Client: This site sets greasy aromatic rings beside acidic side chains, with a helix on one side and loops on the other. A binder has to bury the grease without leaving the charges unanswered. The target is a bacterial MmcQ/YjbR family DNA-binding protein, and the binder is a nanobody.
Target sequence: MDLETIRDFALSFKESSEGFPFDSDTLVFKVAGKMFLLVSLEYNPIKMSLKHLPEKGLDYREQYSSVEGAYHMNKTHWSSVVLDGSIDWETLRSWIQDSHDLVVSSLPKYKQKELRGDA
Starting binder sequence: EVQLVESGGGLVQPGGSLRLSCAASGFTINSIVMSWVRQAPGKGLEWVSYILVRFGLTNYADSVKGRFTISRDNSKNTLYLQMNSLRAEDTASYYCARGQPESRSSWVWGQGTLVTVSS

Predicted starting complex, target first:
Amino acid sequence: MDLETIRDFALSFKESSEGFPFDSDTLVFKVAGKMFLLVSLEYNPIKMSLKHLPEKGLDYREQYSSVEGAYHMNKTHWSSVVLDGSIDWETLRSWIQDSHDLVVSSLPKYKQKELRGDA
Amino acid sequence: EVQLVESGGGLVQPGGSLRLSCAASGFTINSIVMSWVRQAPGKGLEWVSYILVRFGLTNYADSVKGRFTISRDNSKNTLYLQMNSLRAEDTASYYCARGQPESRSSWVWGQGTLVTVSS
């Protein structure tokens, strides 16, 4: 699993963006100005942090040794994942999707409709 | 001492191409964010592009996307900007920088190289 694949998927979401709001070592992805994925580039393998419901975070950390509570974030809703190959892309992709969707759900209702692209 | 030296600027006709170089010394570029910025005469600084050097991943300002390409040669510790389809509005002094587009407080700058696009 490489950074390009994660980056391309994270940027595929409507109104998503990338940036370095904290330092030059943490690539942050936002939707409508709110963070949903952070990638810590100083590590090898790289680590990524994503948002989840509390019970999902407990499940991830119990099931995968490469997952731990995010040190600098609310551990109840954020976990860090070491991208060491132990978790397949389809699983990681679903967690990124869930993180994005959770952040979108916290936005005002008109913005949620806009991001869904109601035709 | 940490230094960045830009070169490759000059006079070019609209539609032409130039390749800028930025030779880095006093540090290794391979694990940091490197950027190109520009300043048109009498204007403020405008971010042009950055590269996540370790990963080869790039981003561009909308005004140059599809026309400019940032790249590097780690063996020469050198950053490049290939500028194609040049327009009069690309006329500026071009600077390479060590740092991220959103924070300017930790940037290291070169002396700049002047690009003039004129018919």
What holds the two together at the outset?

Consultant: Treat every pose and every effect on binding here as a model's reasonable guess; nothing has been measured. Numbers simply count along each chain. The binder's second loop reaches the target's helix: Leu57 packs on Leu3, Glu4 and Arg7, while Phe55 covers Leu3, Leu41 and Ile46. Tyr50 and Asn59 hydrogen-bond to Glu18, and Arg54 holds the loop around Asn44. Val33 in the first loop and Gln100 and Glu102 in the third gather around the target's Phe20.

Client: Does Val33Phe + Gln100Ser weaken or strengthen binding to the target?

Consultant: It weakens it, by a large margin in the prediction, so the start remains the running best. Val33 packs on the target's Phe20 and Ser24. Gln100 touches the same pair, and its side chain hydrogen-bonds to Ser24's backbone. The mutant has no dependable pose, so its new contacts are unknown. Perhaps a bulkier 33 and a shorter 100 both fit poorly, but the pair can't be separated.

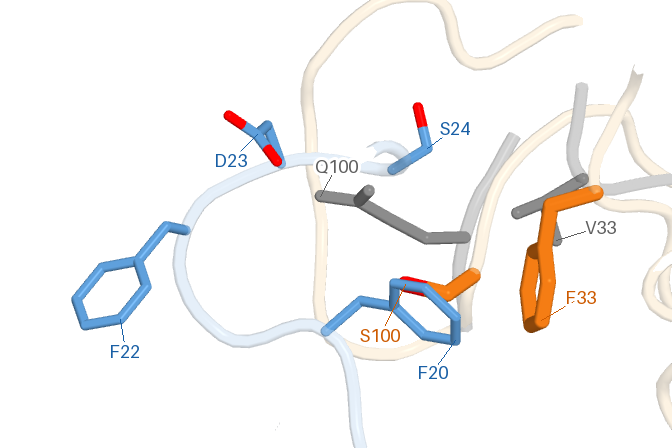
Val33Phe and Gln100Ser, with old side chains in gray, new ones in orange and the target's Phe20, Phe22, Asp23 and Ser24 in blue. Throughout, dashed lines are the polar contacts of just the one model drawn; a bond that most other predictions lack is treated as absent in the text.

Client: Does Ser106Gly undermine what the running best already does well against the target?

Consultant: No, it builds on it: binding is predicted to improve, and Ser106Gly is carried forward. Residue 106 lies in the third loop and has no steady contact with the target before or after. The contacts therefore don't explain the gain.

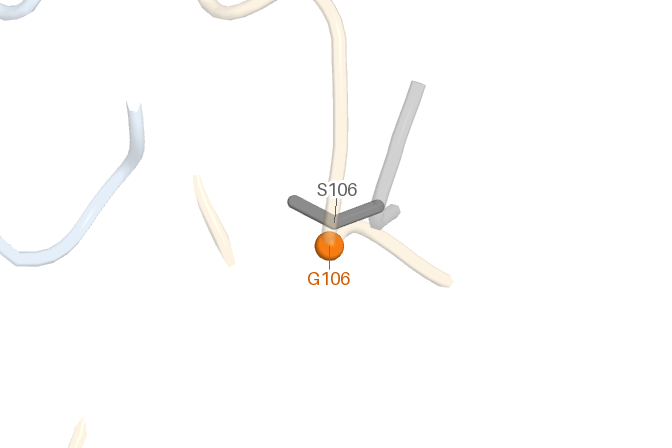
Ser106Gly in the binder's third loop, with no target residue close enough to be drawn.

Client: We are trying to decide which designs to keep, so should the Val33Asn + Glu102Tyr mutant bind worse than the running best?

Consultant: Yes, far worse by the prediction, so it is set aside. Val33 offers a small nonpolar surface to the target's Phe20 and Ser24. Glu102 packs on Gly19 and Phe20, and its side chain hydrogen-bonds to Phe20's backbone. The model finds no trustworthy placement for the mutant. One likely factor is a polar Asn where Val met an aromatic ring, though the Tyr may matter as much.

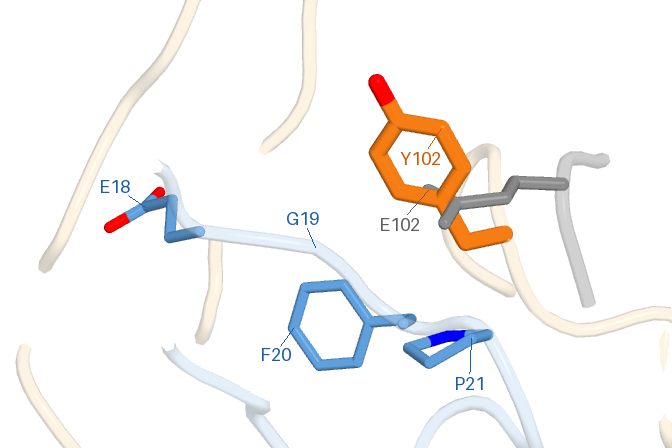
Glu102Tyr laid onto the earlier design's pose, near the target's Glu18, Gly19, Phe20 and Pro21.

Client: Thinking about Tyr50Arg + Leu52Gly for the binder. Worth it?

Consultant: Probably not; binding is predicted to fall a long way, and the running best stays. Both positions are in the second loop. Tyr50 hydrogen-bonds to the target's Glu18 and packs on Phe20; Leu52 packs on Phe20 and Leu41. The new arrangement can't be read with confidence. Arg could in principle attract Glu18, but the mutant gives up an aromatic ring and a greasy side chain together, which may cost more.

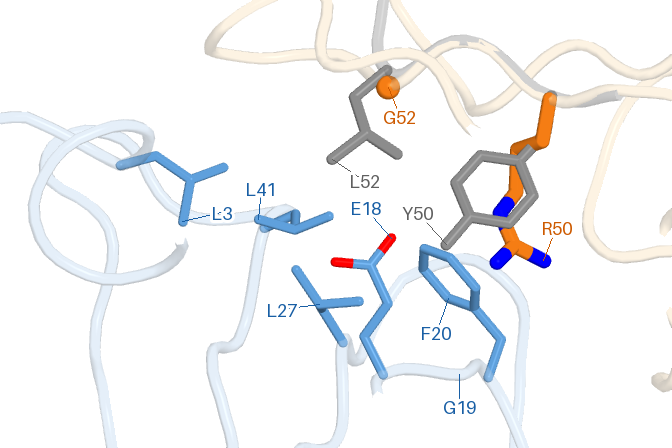
Tyr50Arg and Leu52Gly laid onto the earlier design's pose, with the target's Leu3, Glu18, Gly19, Phe20, Leu27 and Leu41.

Client: How does the Tyr50Glu mutant stack up against the running best on binding?

Consultant: Far behind it, in the prediction, and it is dropped. This replacement stands alone, so the loss belongs to position 50. Tyr50's contacts with the target's Glu18 and Phe20 have no reliable successor in the model. The likely reason is that Glu brings a negative charge near Glu18 and has no ring to lay on Phe20.

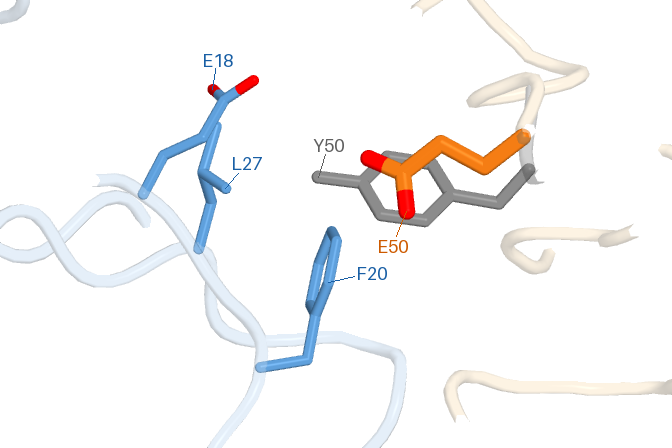
Tyr50Glu beside the target's Glu18, Phe20 and Leu27.

Client: Does Leu57Ile + Thr58Ser weaken or strengthen binding to the target?

Consultant: It weakens it, on the model's estimate, and the running best is unchanged. Leu57 packs on the target's Leu3 and Glu4; Ile57 keeps both and adds Arg7. The backbone hydrogen bond from residue 58 to Arg7 also survives. Nothing in these contacts accounts for the drop, and the two replacements can't be judged apart.

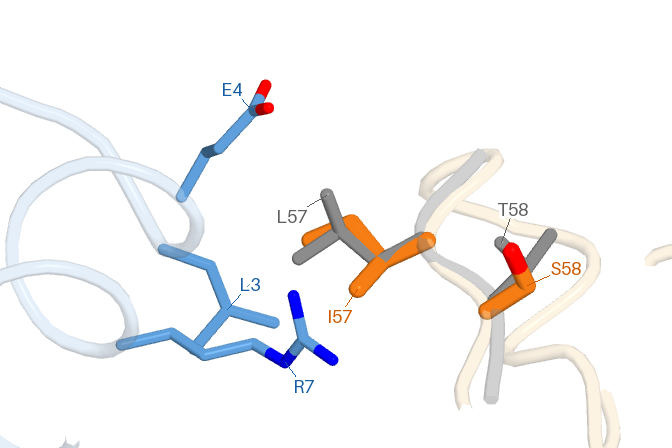
Leu57Ile and Thr58Ser facing the target's Leu3, Glu4 and Arg7.

Client: Does Gln100Trp + Gly106Lys undermine what the running best already does well against the target?

Consultant: Yes, badly, by the prediction, so neither replacement is kept. Trp100 packs on the target's Gly19 and Phe20, but the backbone hydrogen bond from residue 100 to Ser24 disappears. Arg54 also loses its contacts with Asn44. Residue 106 touches nothing steadily, as before. Trp's size may disturb the surrounding fit, though the Lys can't be cleared of blame.

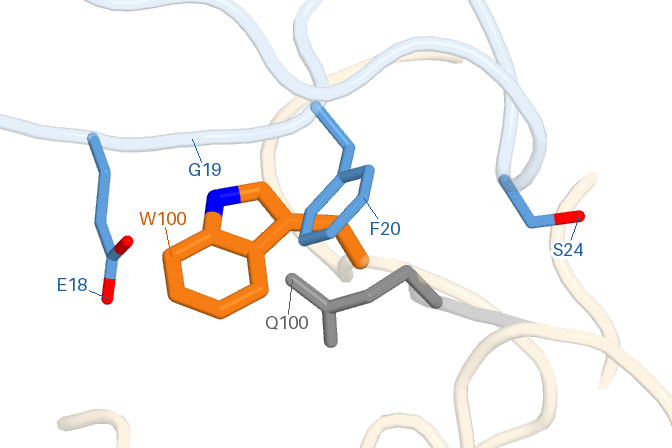
Gln100Trp near the target's Glu18, Gly19, Phe20 and Ser24.

Client: We still need to decide what to keep. Should the Leu57Phe + Ser103Pro mutant bind worse than the running best?

Consultant: Yes, much worse, the model expects, and the running best holds. Leu57 packs on the target's Leu3 and Glu4. In the third loop, Ser103's side chain hydrogen-bonds to Phe20's backbone, and the residue packs on Asp23. The mutant's pose is too uncertain to show what replaces them. Pro can't supply a side-chain hydrogen bond, which may be part of the problem.

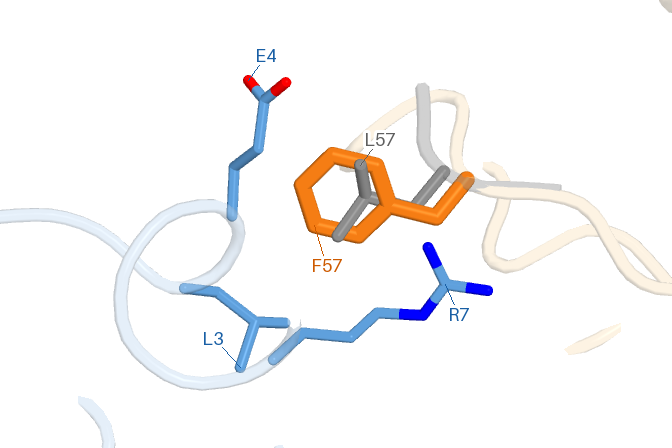
Leu57Phe next to the target's Leu3, Glu4 and Arg7.

Client: Thinking about Arg104Lys + Trp107Phe. Worth it?

Consultant: Probably, yes. A gain in binding is predicted, and both replacements join the running best. Arg104 only grazes the target's Phe22, whereas Lys104 forms backbone-to-backbone hydrogen bonds with Pro21 and Phe22. Its neighbour Ser105 gains hydrogen bonds to Phe22's backbone as well. Residue 107 has no steady contact either way. The new backbone pairing plausibly helps, but the two replacements share the credit.

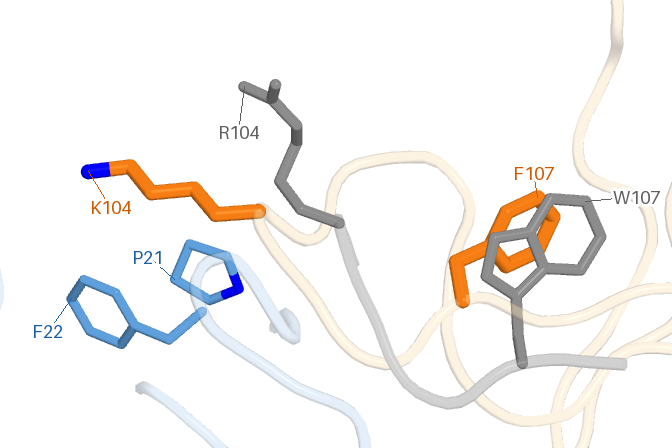
Arg104Lys and Trp107Phe, with the target's Pro21 and Phe22.

Client: How does the Ser31Tyr + Ser103Lys mutant stack up against the running best on binding?

Consultant: A long way behind it, as predicted, so it goes no further. Ser31, in the first loop, only grazes the target's Leu41 and Glu42, and Tyr31 makes no steady contact. Lys103 packs on Phe22 but loses Ser103's hydrogen bond to Phe20's backbone and its packing on Asp23. Lys is much larger than Ser, and its positive charge evidently doesn't secure Asp23 in this pose.

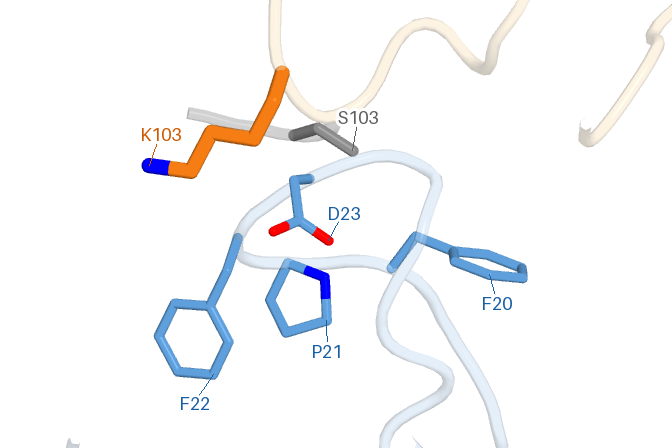
Ser103Lys among the target's Phe20, Pro21, Phe22 and Asp23.

Client: Does Leu52Phe + Leu57Ile weaken or strengthen binding to the target?

Consultant: It weakens it, with a large predicted loss, and the running best stands. Leu52 packs on the target's Phe20 and Leu41; Phe52 keeps Phe20, trades Leu41 for Leu3 and Leu27, and so still sits on grease. Ile57 holds all of Leu57's contacts. Glu102 loses its packing on Gly19. Phe's extra bulk may shift the fit, but the contacts alone don't explain so large a fall.

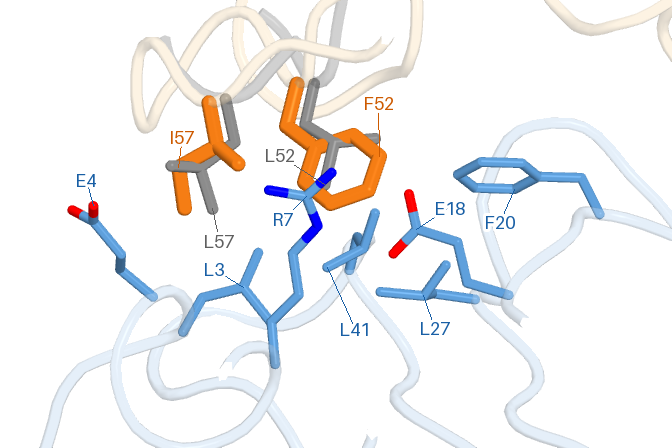
Leu52Phe and Leu57Ile around the target's Leu3, Glu4, Arg7, Glu18, Phe20, Leu27 and Leu41.

Client: Does Leu57Tyr + Ser105Arg undermine what the running best already does well against the target?

Consultant: Yes, heavily, according to the prediction, and it is discarded. Tyr57 hydrogen-bonds to the target's Arg7 but no longer packs on Leu3 or Glu4. Arg105 gains a salt bridge with Asp23 while losing Ser105's side-chain bond to Phe22's backbone. A new salt bridge evidently doesn't rescue the pair; the lost nonpolar contact with Leu3 may be one cost.

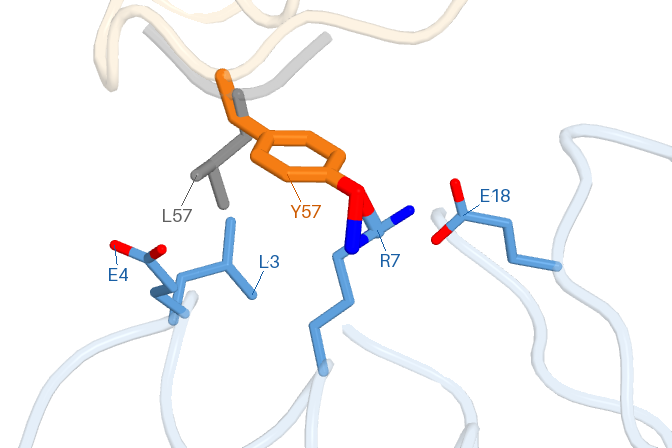
Leu57Tyr with the target's Leu3, Glu4, Arg7 and Glu18.

Client: For the same decision about what to keep, should the Asn59Ser mutant bind worse than the running best?

Consultant: Yes, worse than the reference, in the prediction, so Asn59 stays. Asn59, at the end of the second loop, hydrogen-bonds to the target's Glu18. Ser59 only grazes Glu18 and Arg7. Ser is polar too, but shorter, which probably explains the lost bond. This replacement is tested alone, so the loss can be assigned to it.

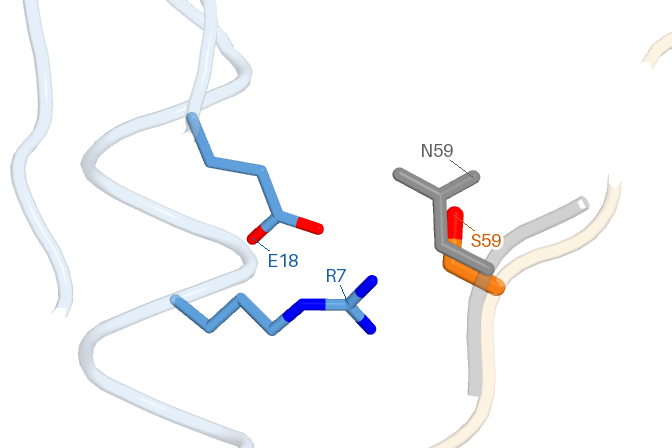
Asn59Ser beside the target's Arg7 and Glu18.

Client: Thinking about Tyr50Asn + Leu57Phe. Worth it?

Consultant: Probably not; binding is predicted to fall sharply, and the running best is kept. Tyr50 holds the target's Glu18 and Phe20, while Leu57 packs on Leu3, Glu4 and Arg7. No firm pose emerges for the mutant. Asn is polar but has no aromatic ring for Phe20, a plausible cost; Phe57's share remains unknown.

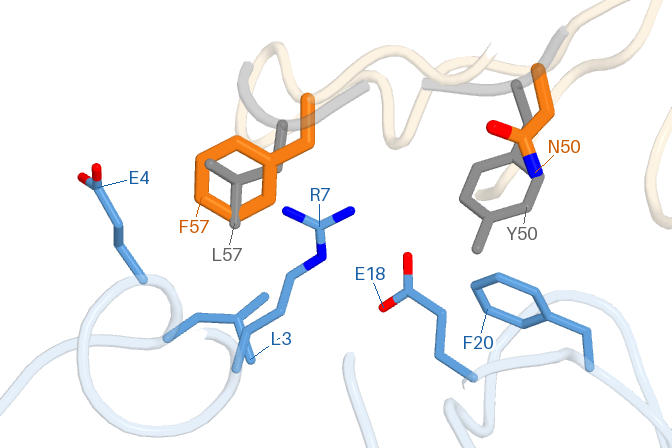
Tyr50Asn and Leu57Phe near the target's Leu3, Glu4, Arg7, Glu18 and Phe20.

Client: How does the Phe55Met + Gln100Met mutant stack up against the running best on binding?

Consultant: Behind it, by the model's reckoning, so it isn't adopted. Met55 still packs on the target's Leu3, and Met100 still packs on Phe20. The visible losses are elsewhere: Arg54's hydrogen bond to Asn44 and Leu57's packing on Arg7. Met is greasy but not aromatic, and lacks Gln's polar group; either difference could matter.

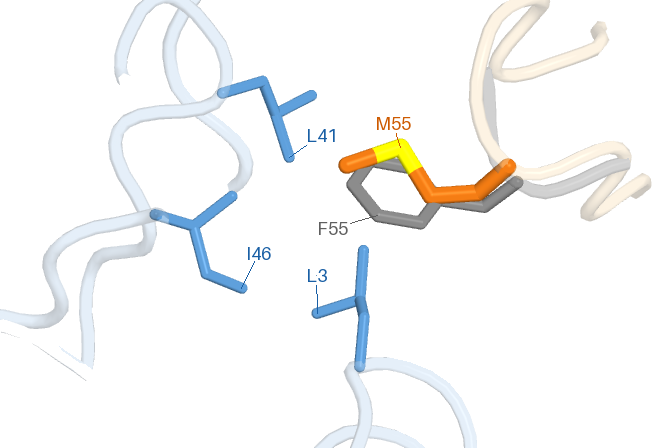
Phe55Met facing the target's Leu3, Leu41 and Ile46.

Client: Does Ser103Gly weaken or strengthen binding to the target?

Consultant: It weakens it, the prediction says, and Ser103 remains. Gly103 only grazes the target's Phe20 and Phe22, with no side chain to hydrogen-bond to Phe20's backbone or pack on Asp23. Hydrogen bonds from Lys104 to Pro21 and from Ser105 to Phe22 vanish too. As a lone replacement, it suggests that Ser's small polar side chain is useful here.

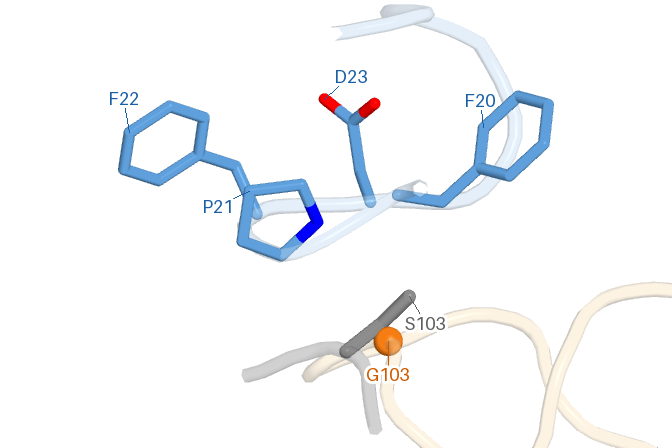
Ser103Gly with the target's Phe20, Pro21, Phe22 and Asp23.

Client: Does Glu102Leu + Ser103Pro undermine what the running best already does well against the target?

Consultant: Yes, it undermines it severely, in the model's view, and the running best is unchanged. Leu102 still packs on the target's Phe20 and Pro21 but can't make Glu102's side-chain hydrogen bond to Phe20's backbone. Pro103 loses Ser103's bond there as well. Losing both polar side chains probably hurts, with no way to divide the loss.

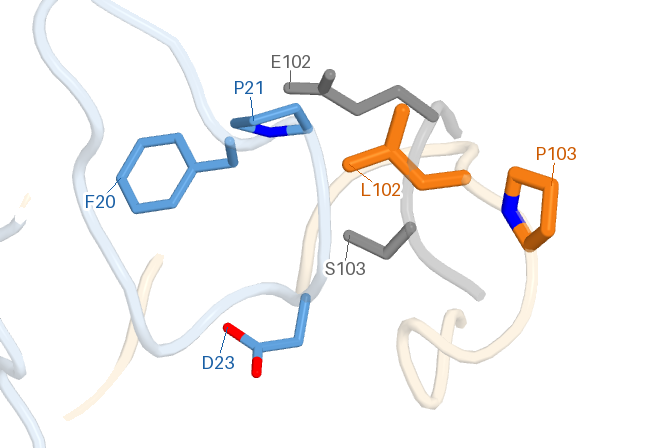
Glu102Leu and Ser103Pro, with the target's Phe20, Pro21 and Asp23.

Client: On the question of what to keep, should the Leu52Ile + Pro101Leu mutant bind worse than the running best?

Consultant: No, it should bind better, on the prediction, and both replacements are carried forward. Ile52 keeps Leu52's packing on the target's Phe20 and Leu41. Residue 101 has no steady contact before or after. Gln100 gains a backbone hydrogen bond to Ser24, yet Lys104 loses one to Pro21 and Ser105 loses its bonds to Phe22. The contacts pull both ways and don't settle why it gains.

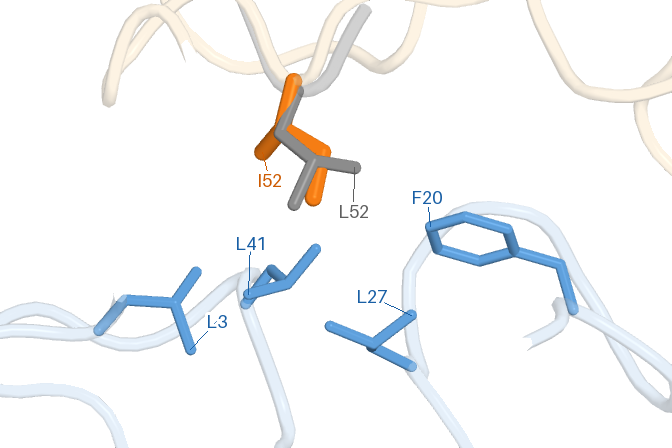
Leu52Ile near the target's Leu3, Phe20, Leu27 and Leu41.

Client: Which design is best overall, and what does it carry?

Consultant: The best is this latest mutant, with Leu52Ile, Pro101Leu, Arg104Lys, Ser106Gly and Trp107Phe. It is predicted to bind far better than the start, and its modelled interface is confident.
Final binder sequence: EVQLVESGGGLVQPGGSLRLSCAASGFTINSIVMSWVRQAPGKGLEWVSYIIVRFGLTNYADSVKGRFTISRDNSKNTLYLQMNSLRAEDTASYYCARGQLESKSGFVWGQGTLVTVSS

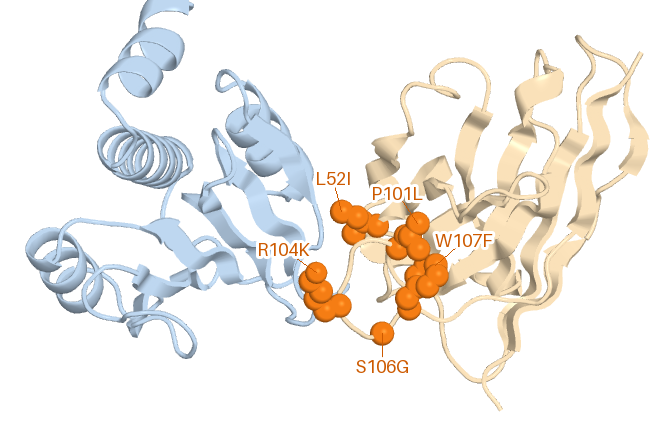
The whole final complex, with the target in pale blue, the binder in pale orange and the side chains that differ from the start as orange spheres.

Client: So what does this target want from a binder?

Consultant: The predictions favor a greasy core with precise polar contacts around it. The clearest lessons come from replacements tested alone: keep Tyr50 for the target's Glu18 and Phe20, Asn59 for Glu18, and small, polar Ser103 for Phe20's backbone and Asp23. At 52, a mid-sized aliphatic side chain, Leu or Ile, suits Phe20 and Leu41; Gly and Phe appear only in losing pairs.

Other positions carry more doubt, because their replacements came in pairs. The models favor keeping Leu57 against the helix, Val33 and Gln100 near Phe20 and Ser24, Phe55 on Leu3, and Glu102 for its bond to Phe20's backbone. Arg54 is never replaced, but its contacts with Asn44 and the backbones of Leu41 and Tyr43 argue for leaving it alone. Lys104 can pair with the backbone at Phe22, and Gly106 is favored without touching the target.

Avoid a negative charge at 50, and don't trade a fitted contact for bulk or a new charge: neither Lys103 nor Arg105, each near Asp23, comes in a mutant predicted to gain. Above all, don't judge by contacts alone, since some predicted gains and losses here have no visible cause at the interface.